Tuning a minibinder against a Streptomyces CAP domain

The starting design is a 71-residue minibinder that meets its target, a CAP domain-containing protein from Streptomyces, through two helices and the loop between them. All structures and outcomes here come from computation, not laboratory measurement.

Target sequence: MSAVNRHRARAGCPPVAGRRALHRAARGHSAYLSRIGRLSHRGRDGSSPWGRVQATGYRPGPVGENVVAGPAGPRQAVRSWMRSAPHRAVILNCRYTHAGVGVVRGRGGPWWTLVMASGRRG

Starting binder: MKTEKEINKVLNEVLSELYGISGPGSFPWPISGNREMYEEILEELKKKLDPESFKKIEKKLKKDYKKFLKQ

Folding the sequences together gives this model.
Amino acid sequence: MSAVNRHRARAGCPPVAGRRALHRAARGHSAYLSRIGRLSHRGRDGSSPWGRVQATGYRPGPVGENVVAGPAGPRQAVRSWMRSAPHRAVILNCRYTHAGVGVVRGRGGPWWTLVMASGRRG
Amino acid sequence: MKTEKEINKVLNEVLSELYGISGPGSFPWPISGNREMYEEILEELKKKLDPESFKKIEKKLKKDYKKFLKQ
Repeated sequence: MSAVNRHRARAGCPPVAGRRALHRAARGHSAYLSRIGRLSHRGRDGSSPWGRVQATGYRPGPVGENVVAGPAGPRQAVRSWMRSAPHRAVILNCRYTHAGVGVVRGRGGPWWTLVMASGRRG
Repeated sequence: MKTEKEINKVLNEVLSELYGISGPGSFPWPISGNREMYEEILEELKKKLDPESFKKIEKKLKKDYKKFLKQ
């Protein structure tokens, strides 16, 4: 969270707070990506990021998701996303208020998922 | 030709698949107004929509994109 919030502060966005439900969604997706060996925003059964967040009981409005494979740590993962305009746009969307992160080791990994959302706990 | 609701559903699928942007209130366009994202979204929509539905959403997205460029 600290690397994400550092970039958000520089851009004038409020910080995001971690939520256990979002961490579960993010880790579950990273586990799936590790199994299939490729990056995708589609989850098991074709789920969307919004659908995966809703399934935890979190009541999402907008949801944004970044994925990457390879970075050894969270600072490196966030730095990688910030170098890419679409991924940066997710991090710097000031409407998000909560986030969750998941990392899973495995061939081609580590597999990182950042989930950002606005909404309420269920 | 699809309805506006059906066209927006396809747009949401494209945004989710390409960029992980999904859920109510995620539209409109990503904050950056990035040209490459704009073009990539149009290309995917063209593959998924009939020509008349595509022309309708293309006109709307082009207007919104130009508005972002002028801010």

On the binder's first helix, E17 forms a salt bridge with target R42, and Y19 rests against target P86, as does M37 from the second helix. In the loop, G20 and S22 make backbone hydrogen bonds with target strand residues E65 and V63, and S22 also bonds to the backbone of target W50. Binder P24 lies against that tryptophan, the G25 backbone bonds to target R95, and I31 leans on target N93.

Each candidate carries mutations in the binder and is compared with the template, the best design so far.

1. Binder S16, on the first helix, only grazes target H41, S48 and P49. Is S16Y likely to make the binder stickier? No, it is predicted to be less sticky, and it is set aside. The candidate has no reliable placement on the target, perhaps because a tyrosine ring is too large for the space beside the serine.

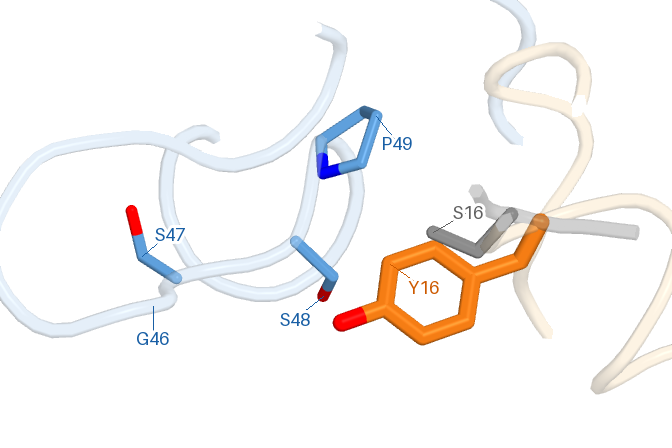
S16Y near target G46, S47, S48 and P49, with the old side chain gray, the new one orange and target residues blue. Dashes in these pictures mark polar contacts in a single prediction; some don't hold up in repeat predictions, and the text doesn't count them.

2. Loop residue G25 bonds to target R95 through its backbone. How does predicted binding shift, if at all, with G25E? It hardly shifts, so the template stays. The glutamate forms salt bridges with target R95 and R120, but exposed charge pairs must compete with water, which may explain why they bring no clear gain.

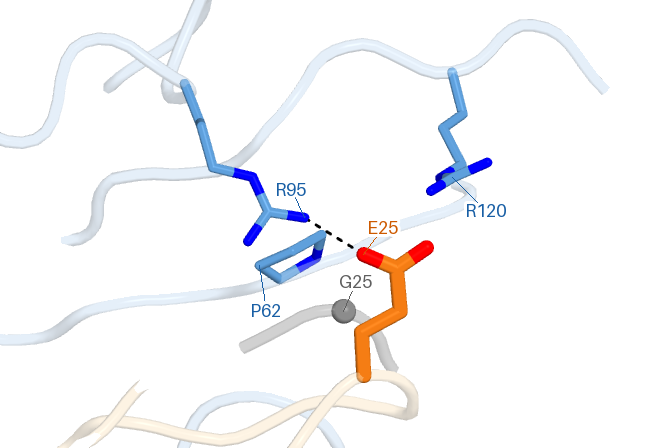
G25E with target P62, R95 and R120.

3. Binder G20 pairs with the target E65 backbone and I31 leans on target N93, while S26 brushes target P62 and V63, and N34 brushes target A85. Do G20K, S26I, I31L and N34Q together help or hurt? They hurt predicted binding and are dropped. No dependable pose emerges. Adding a long side chain where backbones meet is a plausible cause, though the four mutations cannot be separated.

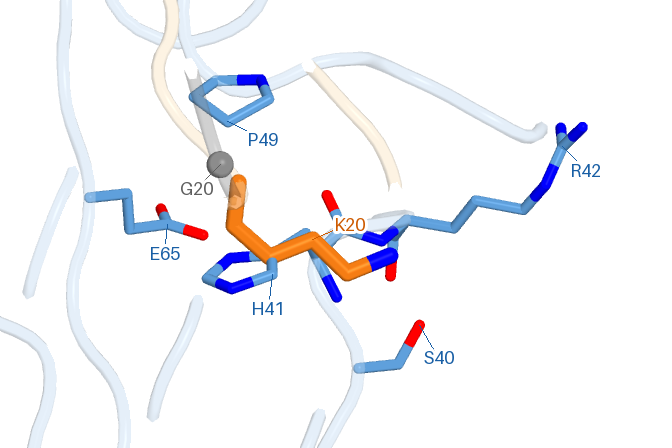
G20K, overlaid on the template's pose, with target H41, R42, P49 and E65.

4. Binder E17 pairs with target R42, Y19 rests on target P86, and E36, on the second helix, has no lasting contact. With E17D, Y19F and E36Y, is predicted binding increased, decreased or unchanged? Increased, and this becomes the template. D17 keeps the salt bridge, F19 stays on P86, and Y36 joins it there, while binder W29 gains contact with target N93. Aromatic rings sit well against proline, so fuller coverage of P86 may contribute, but no mutation can take the credit alone.

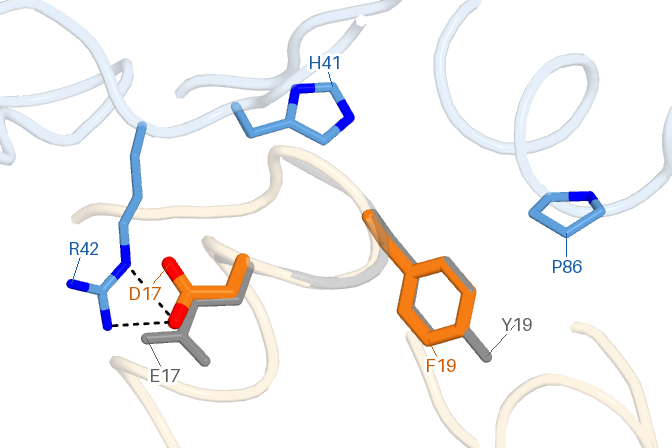
Y19F and E17D with target H41, R42 and P86.

5. Loop residue S26 lightly touches target P62, V63 and R95. Is S26P likely to strengthen binding? No, it probably weakens it, and the template stays. The proline makes no steady contact, binder G25 loses its bond to target R95, and W29 leaves target N93. Proline restricts the backbone, and here it seems to favor a loop shape that gives up contacts without replacing them.

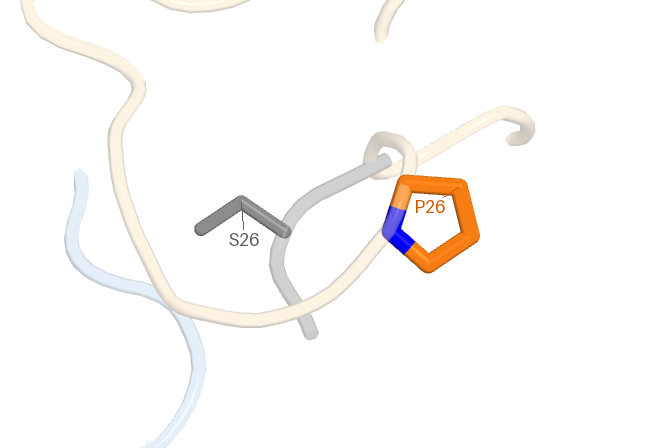
S26P, with the earlier binder overlaid on the candidate's pose and no target residue close enough to draw.

6. Loop residue S22 hydrogen-bonds to the backbones of target W50 and V63. Is S22T likely to make the binder stickier? No, it is predicted to be far less sticky and is discarded. The binder no longer settles into a trustworthy pose. Threonine keeps the hydroxyl and adds only a methyl group, which suggests that the site is too tight for branching or needs serine's exact geometry.

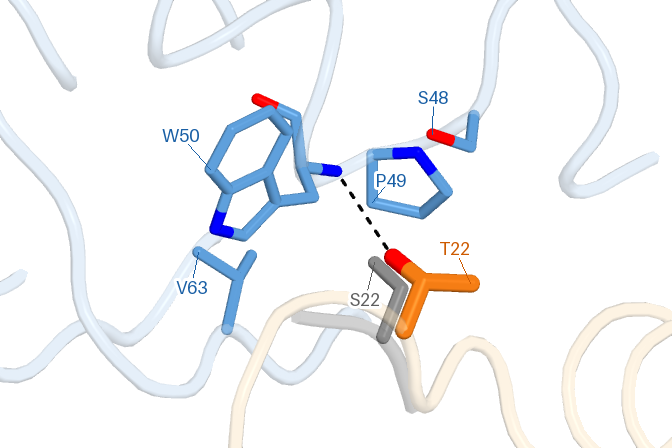
S22T with target S48, P49, W50 and V63.

7. Binder E13 has no stable contact, D17 pairs with target R42, G23 skims target W50 and G61, and P24 lies on W50. Which way, if any, does predicted binding shift with E13Y, D17A, G23R and P24A? Sharply downward, so none is kept. The placement becomes uncertain. Removing the acid rules out its salt bridge, and replacing both glycine and proline could reshape the loop, but their shares are unknown.

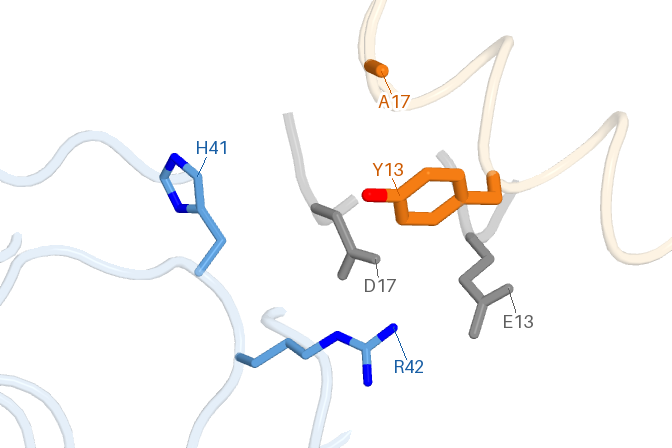
D17A and E13Y, overlaid on the template's pose, with target H41 and R42.

8. Loop residue G20 bonds backbone to backbone with target E65. Does G20N help or hurt? It hurts predicted binding badly, and the template stays. No convincing pose remains, and this time a single mutation is responsible. Glycine probably allows a close approach or a backbone bend that even asparagine cannot match, which also fits the loss in candidate 3.

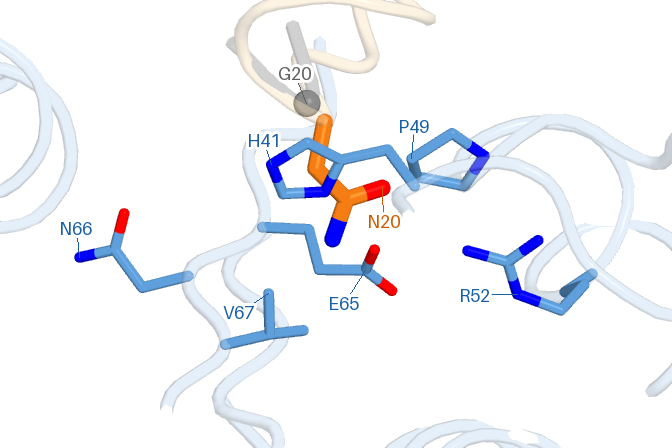
G20N, overlaid on the template's pose, with target H41, P49, E65 and N66.

9. Binder F19 rests on target P86, G20 pairs with target E65, and loop residue W29 lies against target A89 and N93. Do F19Y, G20Y and W29T leave predicted binding increased, decreased or unchanged? Greatly decreased, and they are set aside. The complex has no reliable arrangement. Since the starting design accommodates Y19, the likelier culprits are the bulky ring at position 20 and the loss of the tryptophan's broad surface.

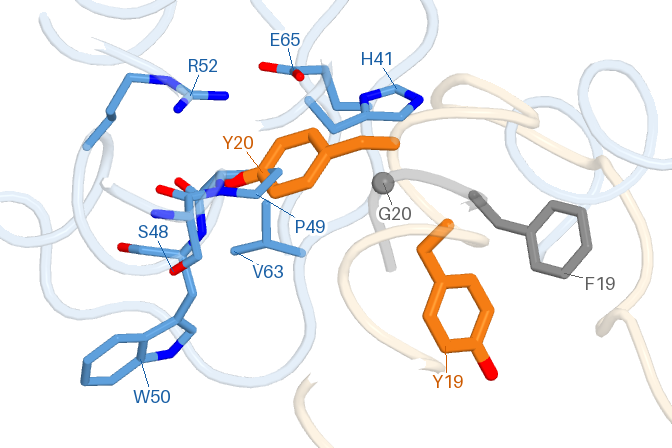
G20Y and F19Y, overlaid on the template's pose, with target H41, P49, W50 and E65.

10. Binder S26 brushes target P62, V63 and R95, N34 brushes target A85 and P86, and neither I31 nor K48 holds a steady contact in this template. Are S26P, I31K, N34A and K48R likely to strengthen binding? Yes, the predicted gain is large, and this becomes the template. P26 now lies against target R95. Binder G20 adds a backbone bond to target H41, P24 meets target G61, and P28 meets target N93, although the G25 bond to R95 and the W29 contact with N93 disappear. K31 and A34 make no lasting contact, and binder R48 sits near target R42, a pairing of like charges that does not explain the gain. Because S26P alone does worse in candidate 5, its companions apparently let the loop settle differently.

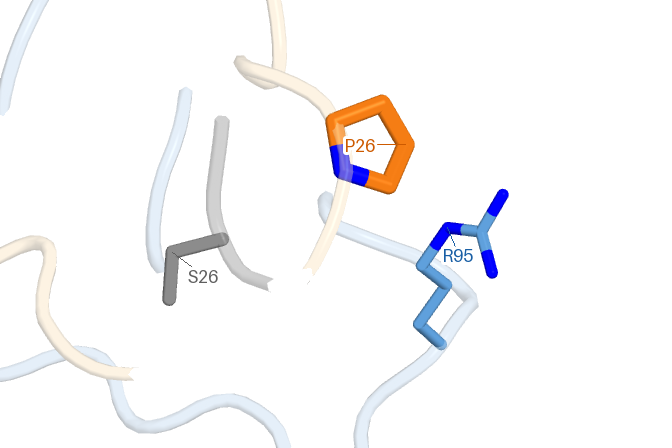
S26P with target R95, the earlier binder overlaid on the candidate's pose.

11. Binder P24 lies against target G61 and P62, Y36 covers target P86, and M37 touches both P86 and A89. Are P24A, Y36F and M37G likely to make the binder stickier? No, it is expected to be much less sticky, so the template stays. No dependable pose is found. Alanine and glycine both remove packing surface, and glycine may also loosen the second helix, though none of the three is tested alone.

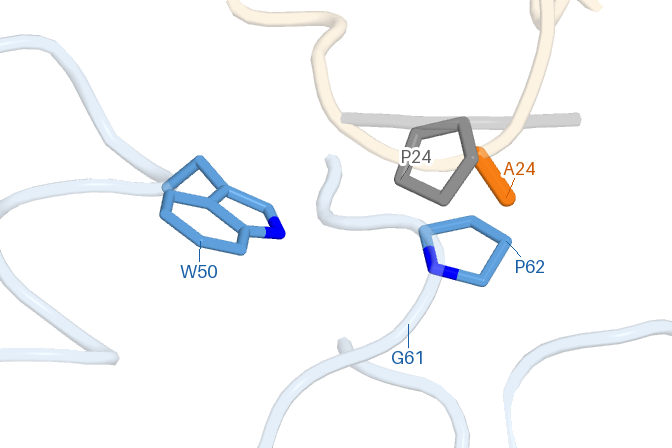
P24A with target W50, G61 and P62.

12. Binder K67, on the third helix, has no steady contact with the target. How does predicted binding shift, if at all, with K67E? It stays about level, and the mutation is not kept. The glutamate makes no lasting contact either, so this charge reversal probably lies too far from the interface to matter.

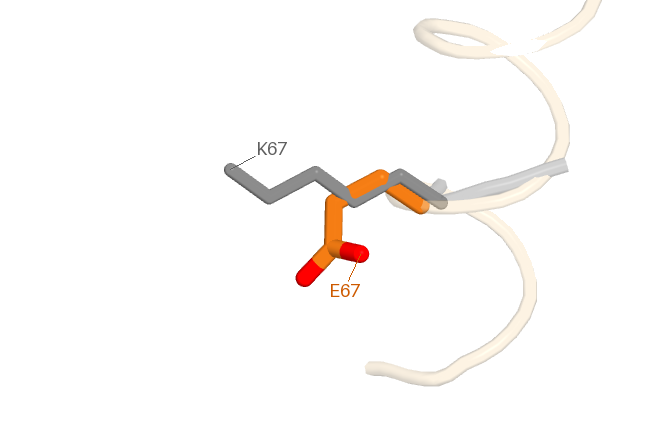
K67E, with no target residue close enough to draw.

13. Binder D17 pairs with target R42, F19 rests on target P86, and loop residue I21 grazes target V63 and V90. Do D17A, F19Y and I21K help or hurt? They hurt predicted binding severely and are dropped. The binder finds no reliable seat. Losing the salt bridge and placing a charge beside two nonpolar valines are both plausible reasons.

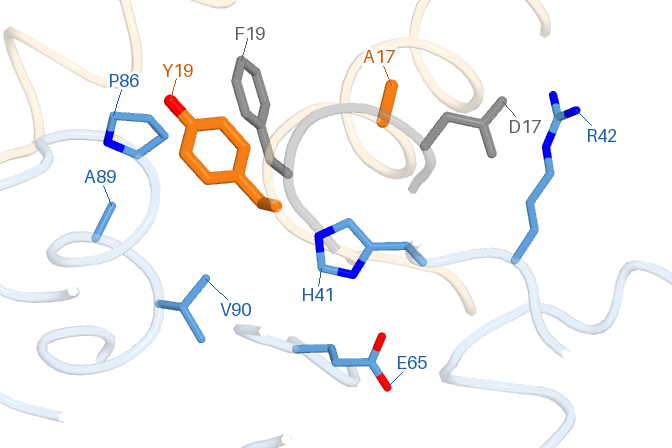
F19Y and D17A with target H41, R42, P86 and V90.

14. Binder L61, on the third helix, makes no lasting contact with the target. With L61V, is predicted binding increased, decreased or unchanged? Increased, and this becomes the template. The valine has no steady target contact either, so the contacts do not explain the gain. A change in the binder's own packing is one possibility.

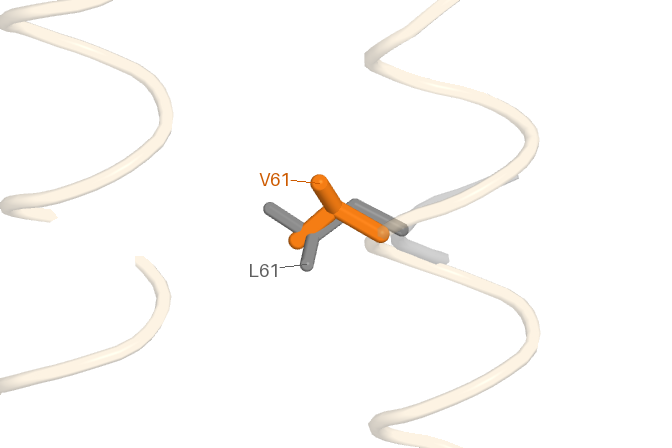
L61V, with no target residue close enough to draw.

15. Binder L18 skims target H41, G20 bonds to target H41 and E65, S22 bonds to target W50 and V63, and P24 lies on target G61 and P62. Are L18F, G20N, S22T and P24K likely to strengthen binding? No, they probably weaken it greatly, and the template stays. No trustworthy pose results. G20N and S22T each cause a large predicted loss alone on an earlier template, so this says little about the other two.

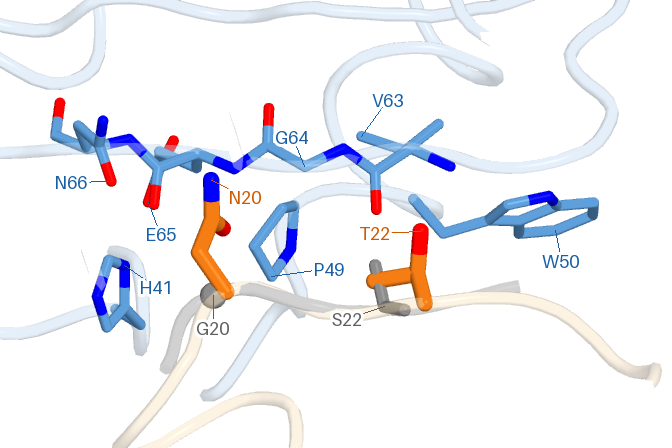
G20N and S22T, overlaid on the template's pose, with target H41, W50, V63 and E65.

16. Binder D17 pairs with target R42, which binder R48 also approaches, while I21 grazes target V63 and V90, and loop residue G33 grazes target A85. Are D17K, I21F, G33N and R48K likely to make the binder stickier? No, it is predicted to be far less sticky, and all are discarded. The pose is again uncertain. Lysine at position 17 would turn attraction to R42 into repulsion, and phenylalanine might crowd the valines, but neither effect is isolated.

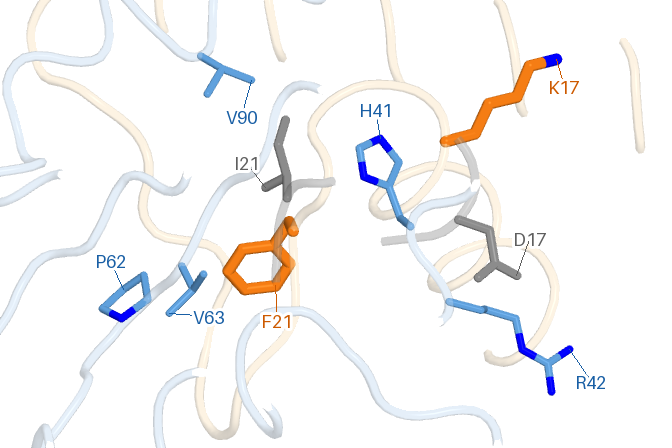
I21F and D17K with target R42, V63 and V90.

17. Binder D17 pairs with target R42, F19 rests on target P86, G20 bonds to target H41 and E65, and the S32 backbone bonds to target R88. Which way, if any, does predicted binding shift with D17A, F19A, G20S and S32A? Steeply downward, so the template stays. No convincing placement survives. Alanine could still make the backbone bond at position 32, so suspicion falls more on the lost acid, ring and glycine.

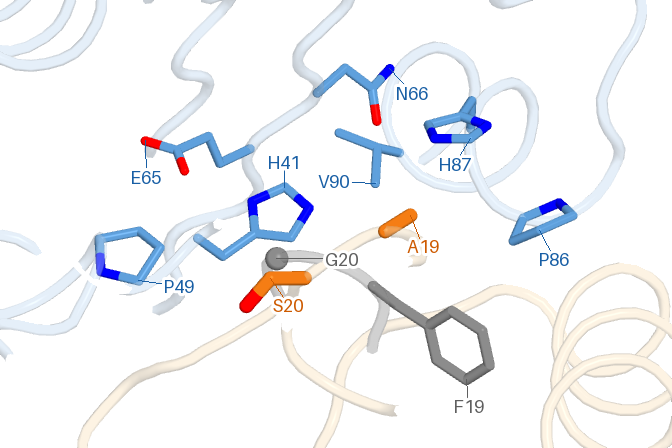
G20S and F19A with target H41, E65, P86 and V90.

The best design overall is candidate 14, which carries E17D, Y19F, S26P, I31K, N34A, E36Y, K48R and L61V. It has a confidently modelled interface and is predicted to bind far better than the start.

Final binder: MKTEKEINKVLNEVLSDLFGISGPGPFPWPKSGARYMYEEILEELKKRLDPESFKKIEKKVKKDYKKFLKQ

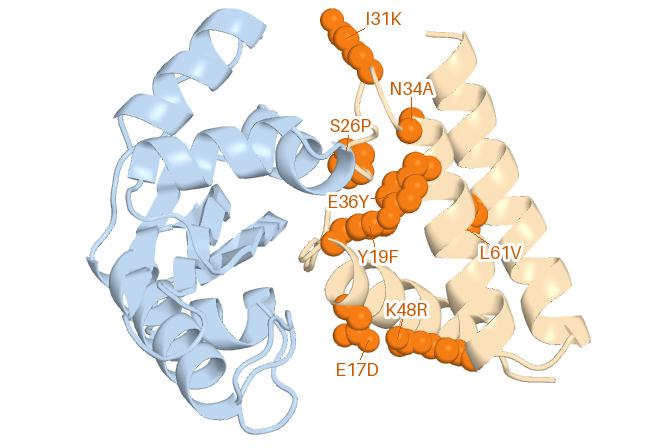
The final complex, with the target pale blue, the binder pale orange and side chains that differ from the start as orange spheres.

The predictions favor a binder whose loop fits closely against the target strand at V63 and E65. The clearest preferences are glycine at binder position 20, bonding to target H41 and E65, and serine at 22, bonding to target W50 and V63. A single substitution at either causes a large predicted loss.

Around them, the predictions favor an acid at binder position 17 facing target R42, and aromatic or nonpolar side chains at 19, 36 and 37 covering the target helix at P86 and A89. These preferences are less certain because they come from combined mutations. Binder prolines 24, 26, 28 and 30 lie against target G61 and P62, R95, N93 and A89, respectively, while the S32 backbone bonds to target R88. P26 is favored only with its accompanying mutations, and valine at binder position 61 is favored without a steady target contact.

The predictions argue against any side chain at binder position 20, branching at 22 and a large ring at 16. More tentatively, they discourage removing the acid at 17, the proline at 24 or the nonpolar cover over target P86. Adding salt bridges from binder position 25 brings no clear predicted benefit.